A nanobody against a head-tail adaptor protein

Our target, a head-tail adaptor protein from Sulfuricurvum sp., has this sequence: MRHKIEFVTIGEIRGAMGGVSEGETHFDDARAEIKPISGGERFMSNQLFAEATSQIRCRFVAGITRKHKIKFGTRTFDILDVQNKEEKSVELFIVAKEIL

The starting nanobody is: QVQLQESGGGLVQAGGSLRLSCAASGSIFNILVMGWYRQAPGKQRELVAHSYSYRAPEYADSVKGRFTISRDNAKNTVYLQMNSLKPEDTAVYYCNAILLTPGGTLYDYWGQGTQVTVSS

A model of the two together, with the target as the first chain:
């Protein structure tokens, strides 16, 4: 089952009083399949992927980087890896870490 | 399941070059990272380089500027170009890969290793 997700960027937002804070800026939307990742309990040779929680598949979206985050309702995900499925620019495969 | 096969090791004089290759075969779904580790006698296995599909390559400080990792995704093969070799680079070099299965399970795989010996 596919769900609506939002890609956002994190950046500085200047308030009316001149203060600076961080905020999210919309980048794009997609319909995605979200599935869990397991195997984190095994000691992995690469610590980056030991924290992976989710695999996400959606249509190709140009310009997605690890600076983006994924939003799904109230859930937020850090992007660990993005692959252009079969190098065809049709579908993205994303490995992500859910922020709790 | 998945097998990693290294090649390209051997004996070389200091200042020389070698190119290592590692091909992944078997039930490959999605390779997240491929890389090289090395182990000298009596020492712990240490990272040499990682090749990511989405990030810049990662290198141990001791090899930066001398070694270059690259990957041919069509062949599921990773390469390590080793230039300006030093006697302290002498070790067994192991290929490593992290894969994600269609069922969502992460696995890491290791090759059997290839000997690199750098004479002074």
């Amino acid at each position: 089952m596919r769900h609506k997700i939002e890609f956002v960027t994190i950046g500085e937002i200047r308030g009316a009083m001149g203060g600076v804070s961080e905020g999210e800026t919309h980048f794009d939307d997609a319909r995605a399949e979200i599935k869990p990742i397991s195997g984190g309990e095994r000691f992995m040779s690469n610590q980056l992927f030991a924290e992976a929680t989710s695999q996400i598949r959606c249509r190709f979206v140009a310009g997605i980087t690890r600076k983006h985050k994924i939003k799904f309702g109230t859930r937020t995900f850090d992007i660990l890896d993005v692959q252009n499925k079969e190098e065809k620019s049709v579908e993205l495969f994303i490995v992500a870490k859910e922020i709790l | 399941q998945v097998q990693l096969q290294e090649s390209g090791g051997g004996l070389v004089q200091a200042g020389g070059s070698l190119r290592l290759s590692c091909a992944a075969s078997g039930s490959i779904f999605n390779i997240l990272v491929m890389g090289w580790y090395r182990q000298a006698p009596g020492k712990q296995r240490e990272l040499v380089a990682h090749s990511y599909s989405y990030r810049a390559p990662e290198y141990a400080d001791s090899v930066k500027g001398r070694f270059t990792i690259s990957r041919d995704n069509a062949k599921n093969t990773v390469y390590l170009q080793m230039n300006s070799l030093k006697p302290e680079d002498t070790a067994v070099y192991y290929c490593n890969a992290i894969l994600l299965t269609p069922g969502g399970t992460l696995y890491d795989y290791w090759g059997q290793g290839t000997q690199v010996t750098v004479s002074s």

The site includes target strands bearing Gln55, Gln83, Phe93 and Val95, and a loop and helix running from Ile37 to Phe49. The binder reaches it with all three CDR loops and a little framework. Numbering is sequential along each chain, with no antibody scheme. Every structure and effect I describe comes from computer prediction, and none is measured. Each round starts from the best design so far, which I call the template.

We begin with L100Y, in CDR3, and the result is a large predicted loss. The binder's Leu100 rests against target Ile37, Gln55 and Phe93, while the tyrosine variant cannot be placed reliably. A rigid ring with a polar tip may be too much for this spot.

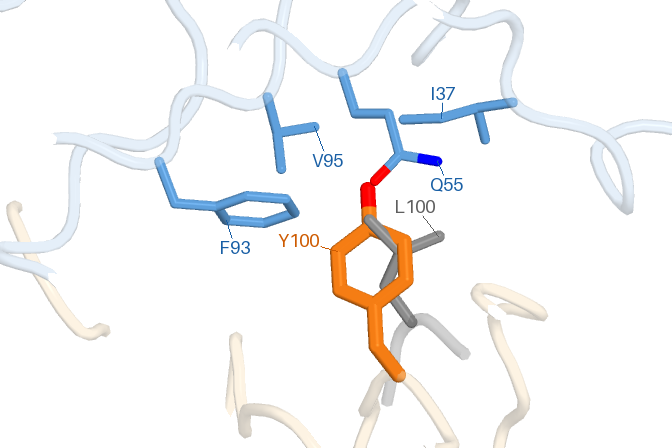
L100Y, laid onto the earlier pose near target Ile37, Gln55 and Phe93, with the old side chain gray, the new one orange and target residues blue. Only one of the repeated predictions is pictured each time, with dashes for its possible hydrogen bonds; a bond that most other predictions lack is treated as absent in the text.

Round two pairs L32T in CDR1 with H50T in CDR2, and is predicted to bind worse. At binder position 32, threonine still touches target Phe49 but trades Val95 for Asp81. At 50, it loses the histidine's contact with target Asn46. Either smaller side chain could be responsible.

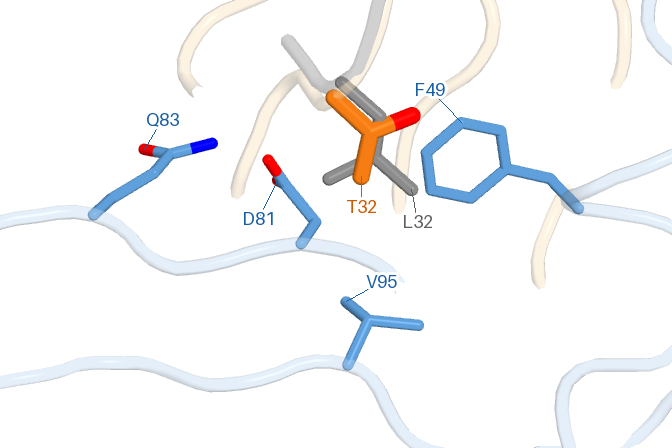
L32T beside target Phe49, Asp81 and Val95.

L32R on its own is predicted to be severely damaging. No dependable pose emerges, but the leucine lay against target Phe49 and Val95, and I infer that this greasy patch takes a charge badly.

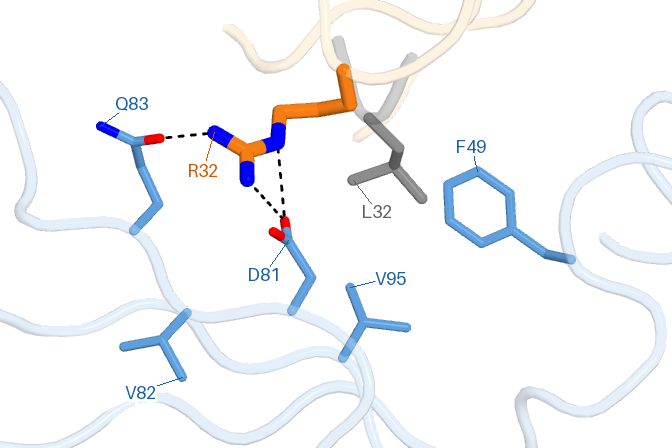
L32R near target Phe49, Asp81 and Val95.

L32I with L106N gives a far poorer predicted binder, again with an uncertain pose. In CDR3, Leu106 covered target Ile37 and Phe49, which a polar asparagine would do poorly. Yet isoleucine also changes the shape at 32, so we cannot divide the blame.

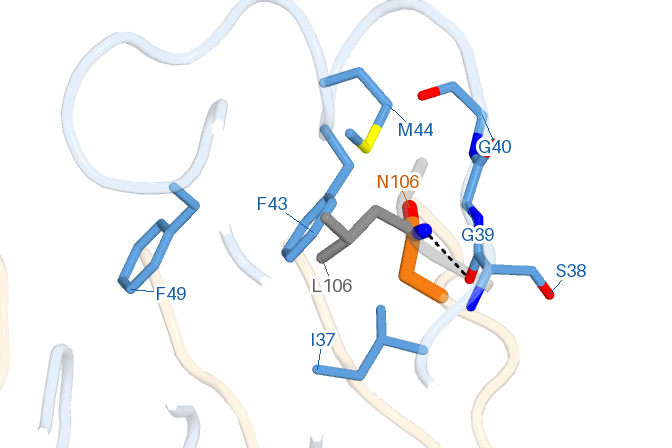
L106N near target Ile37, Ser38 and Phe49.

For I98R with L100V, both in CDR3, the predicted effect is negative. The binder's Ile98 touched target Asn46, and the variant has no trustworthy pose. Either the added charge or the shorter reach at 100 might explain it. The starting design remains our template.

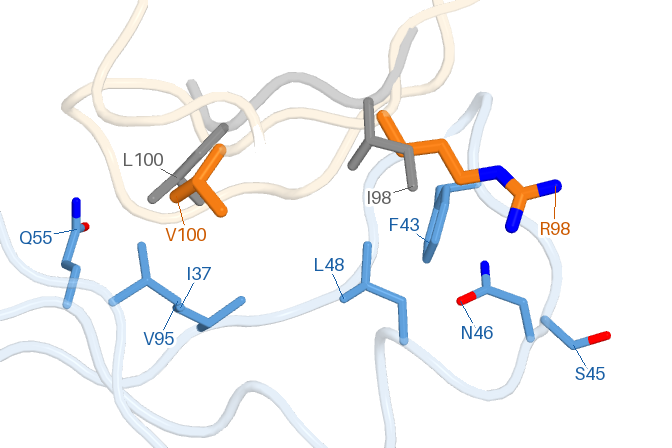
I98R and L100V near target Ile37, Asn46, Gln55 and Val95.

Round six, G104A in CDR3, brings a predicted gain. The binder's glycine made a backbone-to-backbone hydrogen bond with target Ser38. Alanine keeps it and adds contact with target Lys35, Ile37 and Gln55. Its methyl group probably fills a small gap and may steady the loop, although hydrogen bonds from the framework and CDR3 to target Ser45 disappear. This becomes the template.

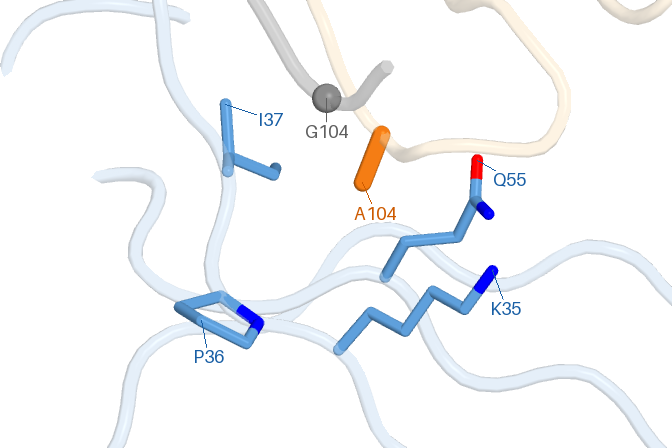
G104A beside target Lys35, Ile37 and Gln55.

Next, Y54W with L100K is predicted to bind much worse. In the template, Tyr54 of CDR2 lies against target Arg66, Asp81 and Val82, and Leu100 against target Ile37 and Gln55. One replacement enlarges a ring and the other puts charge beside a hydrophobic residue. With no reliable pose, both remain suspects.

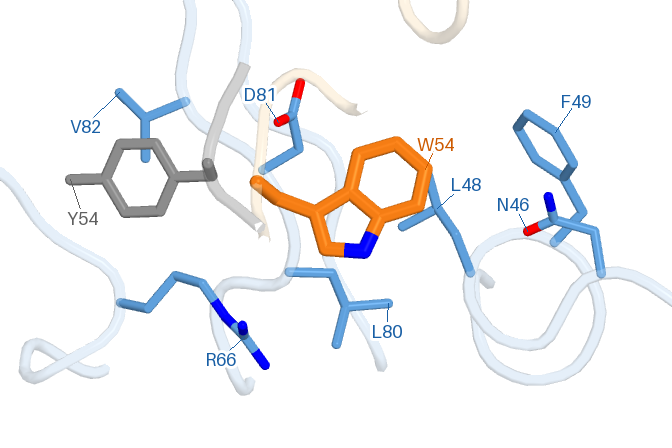
Y54W, laid onto the earlier pose near target Arg66, Asp81 and Val82.

I98V is predicted to be tolerated, with essentially no change. Valine touches target Phe43 and Phe49 just as the template's isoleucine does, so the extra carbon seems dispensable. The template keeps isoleucine.

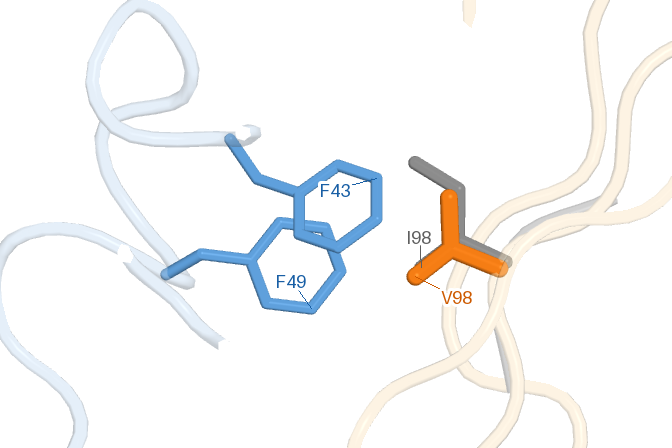
I98V beside target Phe43 and Phe49.

Round nine combines F29L in CDR1 with T105I in CDR3, for a predicted loss. Leucine retains the phenylalanine's contact with target Phe93 and adds a backbone hydrogen bond to target Lys85. Isoleucine cannot make the threonine's hydrogen bond to target Ser38, and only grazes it. The cost could lie in the missing ring or the missing hydroxyl.

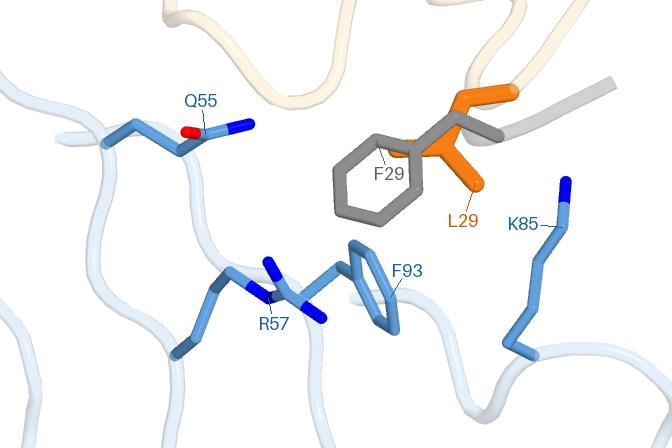
F29L near target Lys85 and Phe93.

D108A, in CDR3, is predicted to be very damaging. The binder's Asp108 forms a salt bridge with target Arg42 and touches target Phe43, and alanine keeps only the latter contact. Losing the charge pair is the natural interpretation.

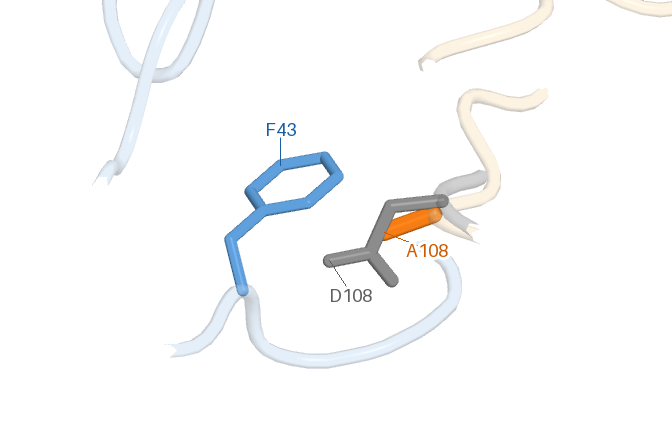
D108A beside target Phe43, with the old binder laid onto the new pose.

L100I together with T105R is predicted to be advantageous. Isoleucine keeps the leucine's contacts with target Ile37 and Gln55 and also reaches target Val95, a sensible partner for a branched hydrocarbon. Arginine gives up the threonine's hydrogen bond and merely brushes target Ser38 and Gly39, so that bond appears not to be essential. The contacts point toward position 100, but neither replacement is tested alone. Both enter the template.

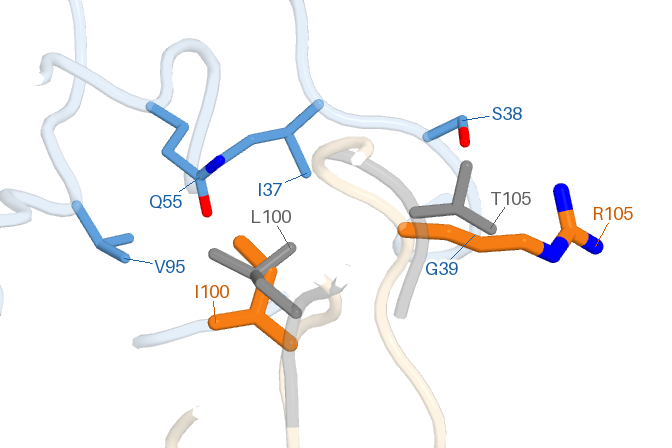
L100I and T105R near target Ile37, Ser38, Gln55 and Val95.

Round twelve, P57T with P102R, yields a poorer predicted binder. Binder position 57, in CDR2, has no lasting target contact with either residue. In CDR3, Pro102 hydrogen-bonds through its backbone to target Lys35 and Gln55. Arginine loses those bonds and sits near target Arg57, where like charges may repel.

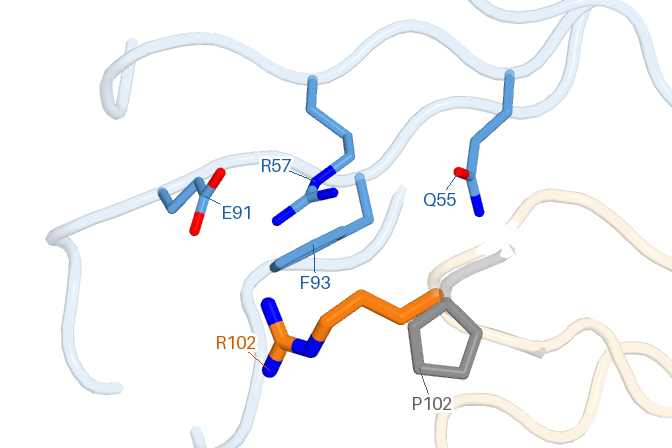
P102R near target Gln55 and Arg57.

With P102W and D108L, the predicted effect is strongly negative. Tryptophan spreads over target Glu33, Lys35, Gln55 and Arg57, but the proline's backbone bonds vanish, the pose shifts and some CDR1 contacts are lost. Leucine touches target Phe43 as aspartate did. Removing that acid was costly before, though the present template no longer shows its salt bridge, so the cause stays open.

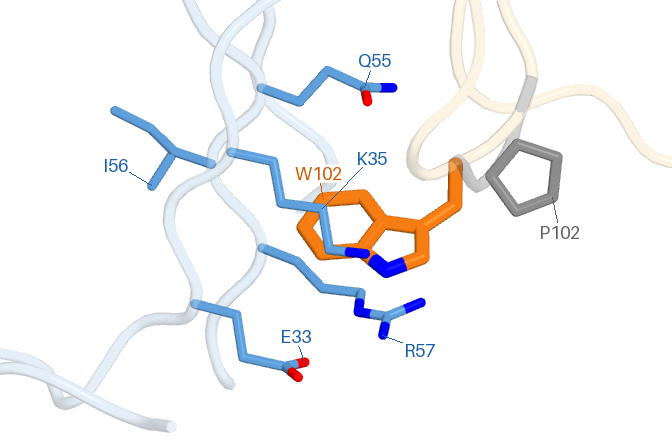
P102W near target Glu33, Lys35, Gln55 and Arg57.

Y52L, in CDR2, is predicted to bind worse. The binder's Tyr52 hydrogen-bonds to target Asn46 and lies against target Leu48 and Phe49, whereas leucine keeps only Leu48. This mixed surface seems to suit a ring carrying a hydroxyl.

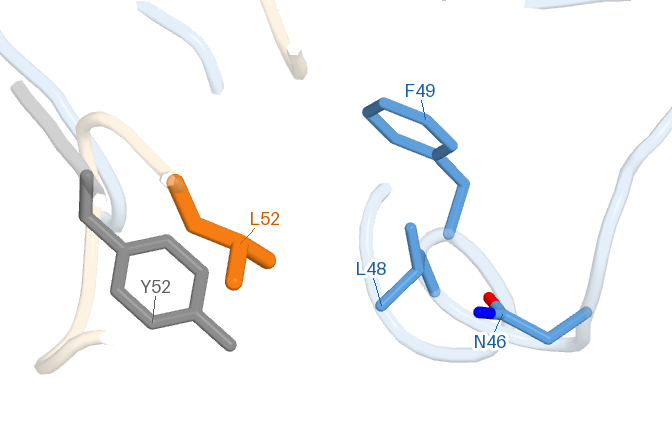
Y52L beside target Asn46, Leu48 and Phe49.

P57T by itself leaves predicted binding about where it was, and is not carried forward. Neither residue holds steady contact with the target. That suggests P102R was the costly replacement in round twelve.

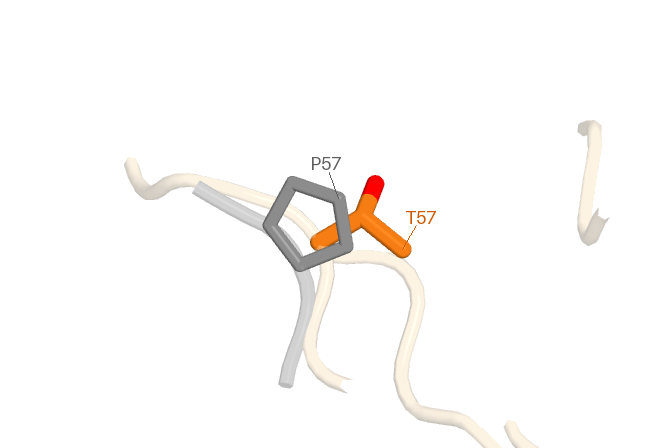
P57T, with no target residue close enough to draw.

L106F produces a predicted loss. Like leucine, phenylalanine keeps the backbone bond to target Ser38 and touches target Ile37 and Phe43, while exchanging Gly39 for Phe49 and Ala52. Meanwhile the binder's Tyr52 loses target Leu48, and its Tyr54 loses contacts at target Ile64 and Thr65. Perhaps the larger ring nudges CDR2 out of place.

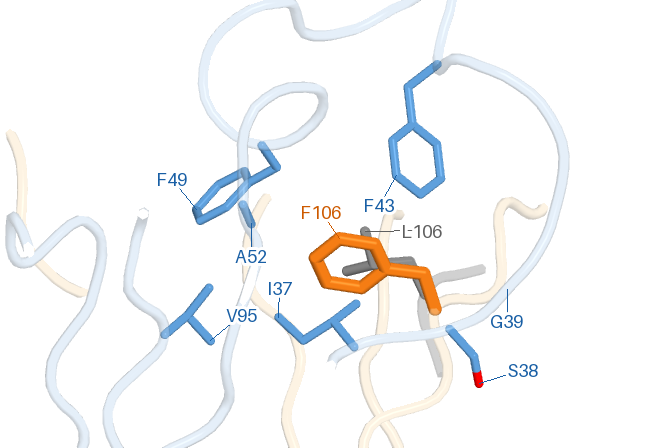
L106F near target Ile37, Phe43, Phe49 and Ala52.

The best design overall is therefore the one from round eleven, carrying L100I, G104A and T105R. It is predicted to bind far better than the start, with moderate confidence in the modelled interface. Its sequence is: QVQLQESGGGLVQAGGSLRLSCAASGSIFNILVMGWYRQAPGKQRELVAHSYSYRAPEYADSVKGRFTISRDNAKNTVYLQMNSLKPEDTAVYYCNAILITPGARLYDYWGQGTQVTVSS

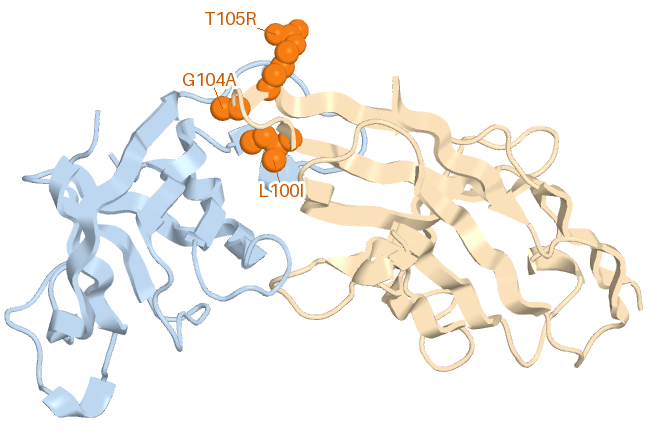
The final complex, target pale blue and binder pale orange, with side chains that differ from the start as orange spheres.

So what does this target want? The predictions favor compact hydrophobic side chains in CDR3 around target Ile37: alanine at binder position 104, leucine at 106 and, at least alongside Arg105, isoleucine at 100. The backbones of 104 and 106 pair with target Ser38. They also favor keeping the binder's Leu32 against target Phe49 and Val95, its Tyr52 between target Asn46 and Phe49, its Pro102 beside target Lys35 and Gln55, and its Asp108, even though that salt bridge comes and goes. The binder's Tyr54 makes broad contact around target Arg66, but is never changed alone.

There is latitude for valine at binder position 98 and threonine at 57. The predictions argue against tyrosine at 100, phenylalanine at 106, arginine at 32 and probably at 102, and removal of the acid at 108. On this surface they favor a close fit over added bulk.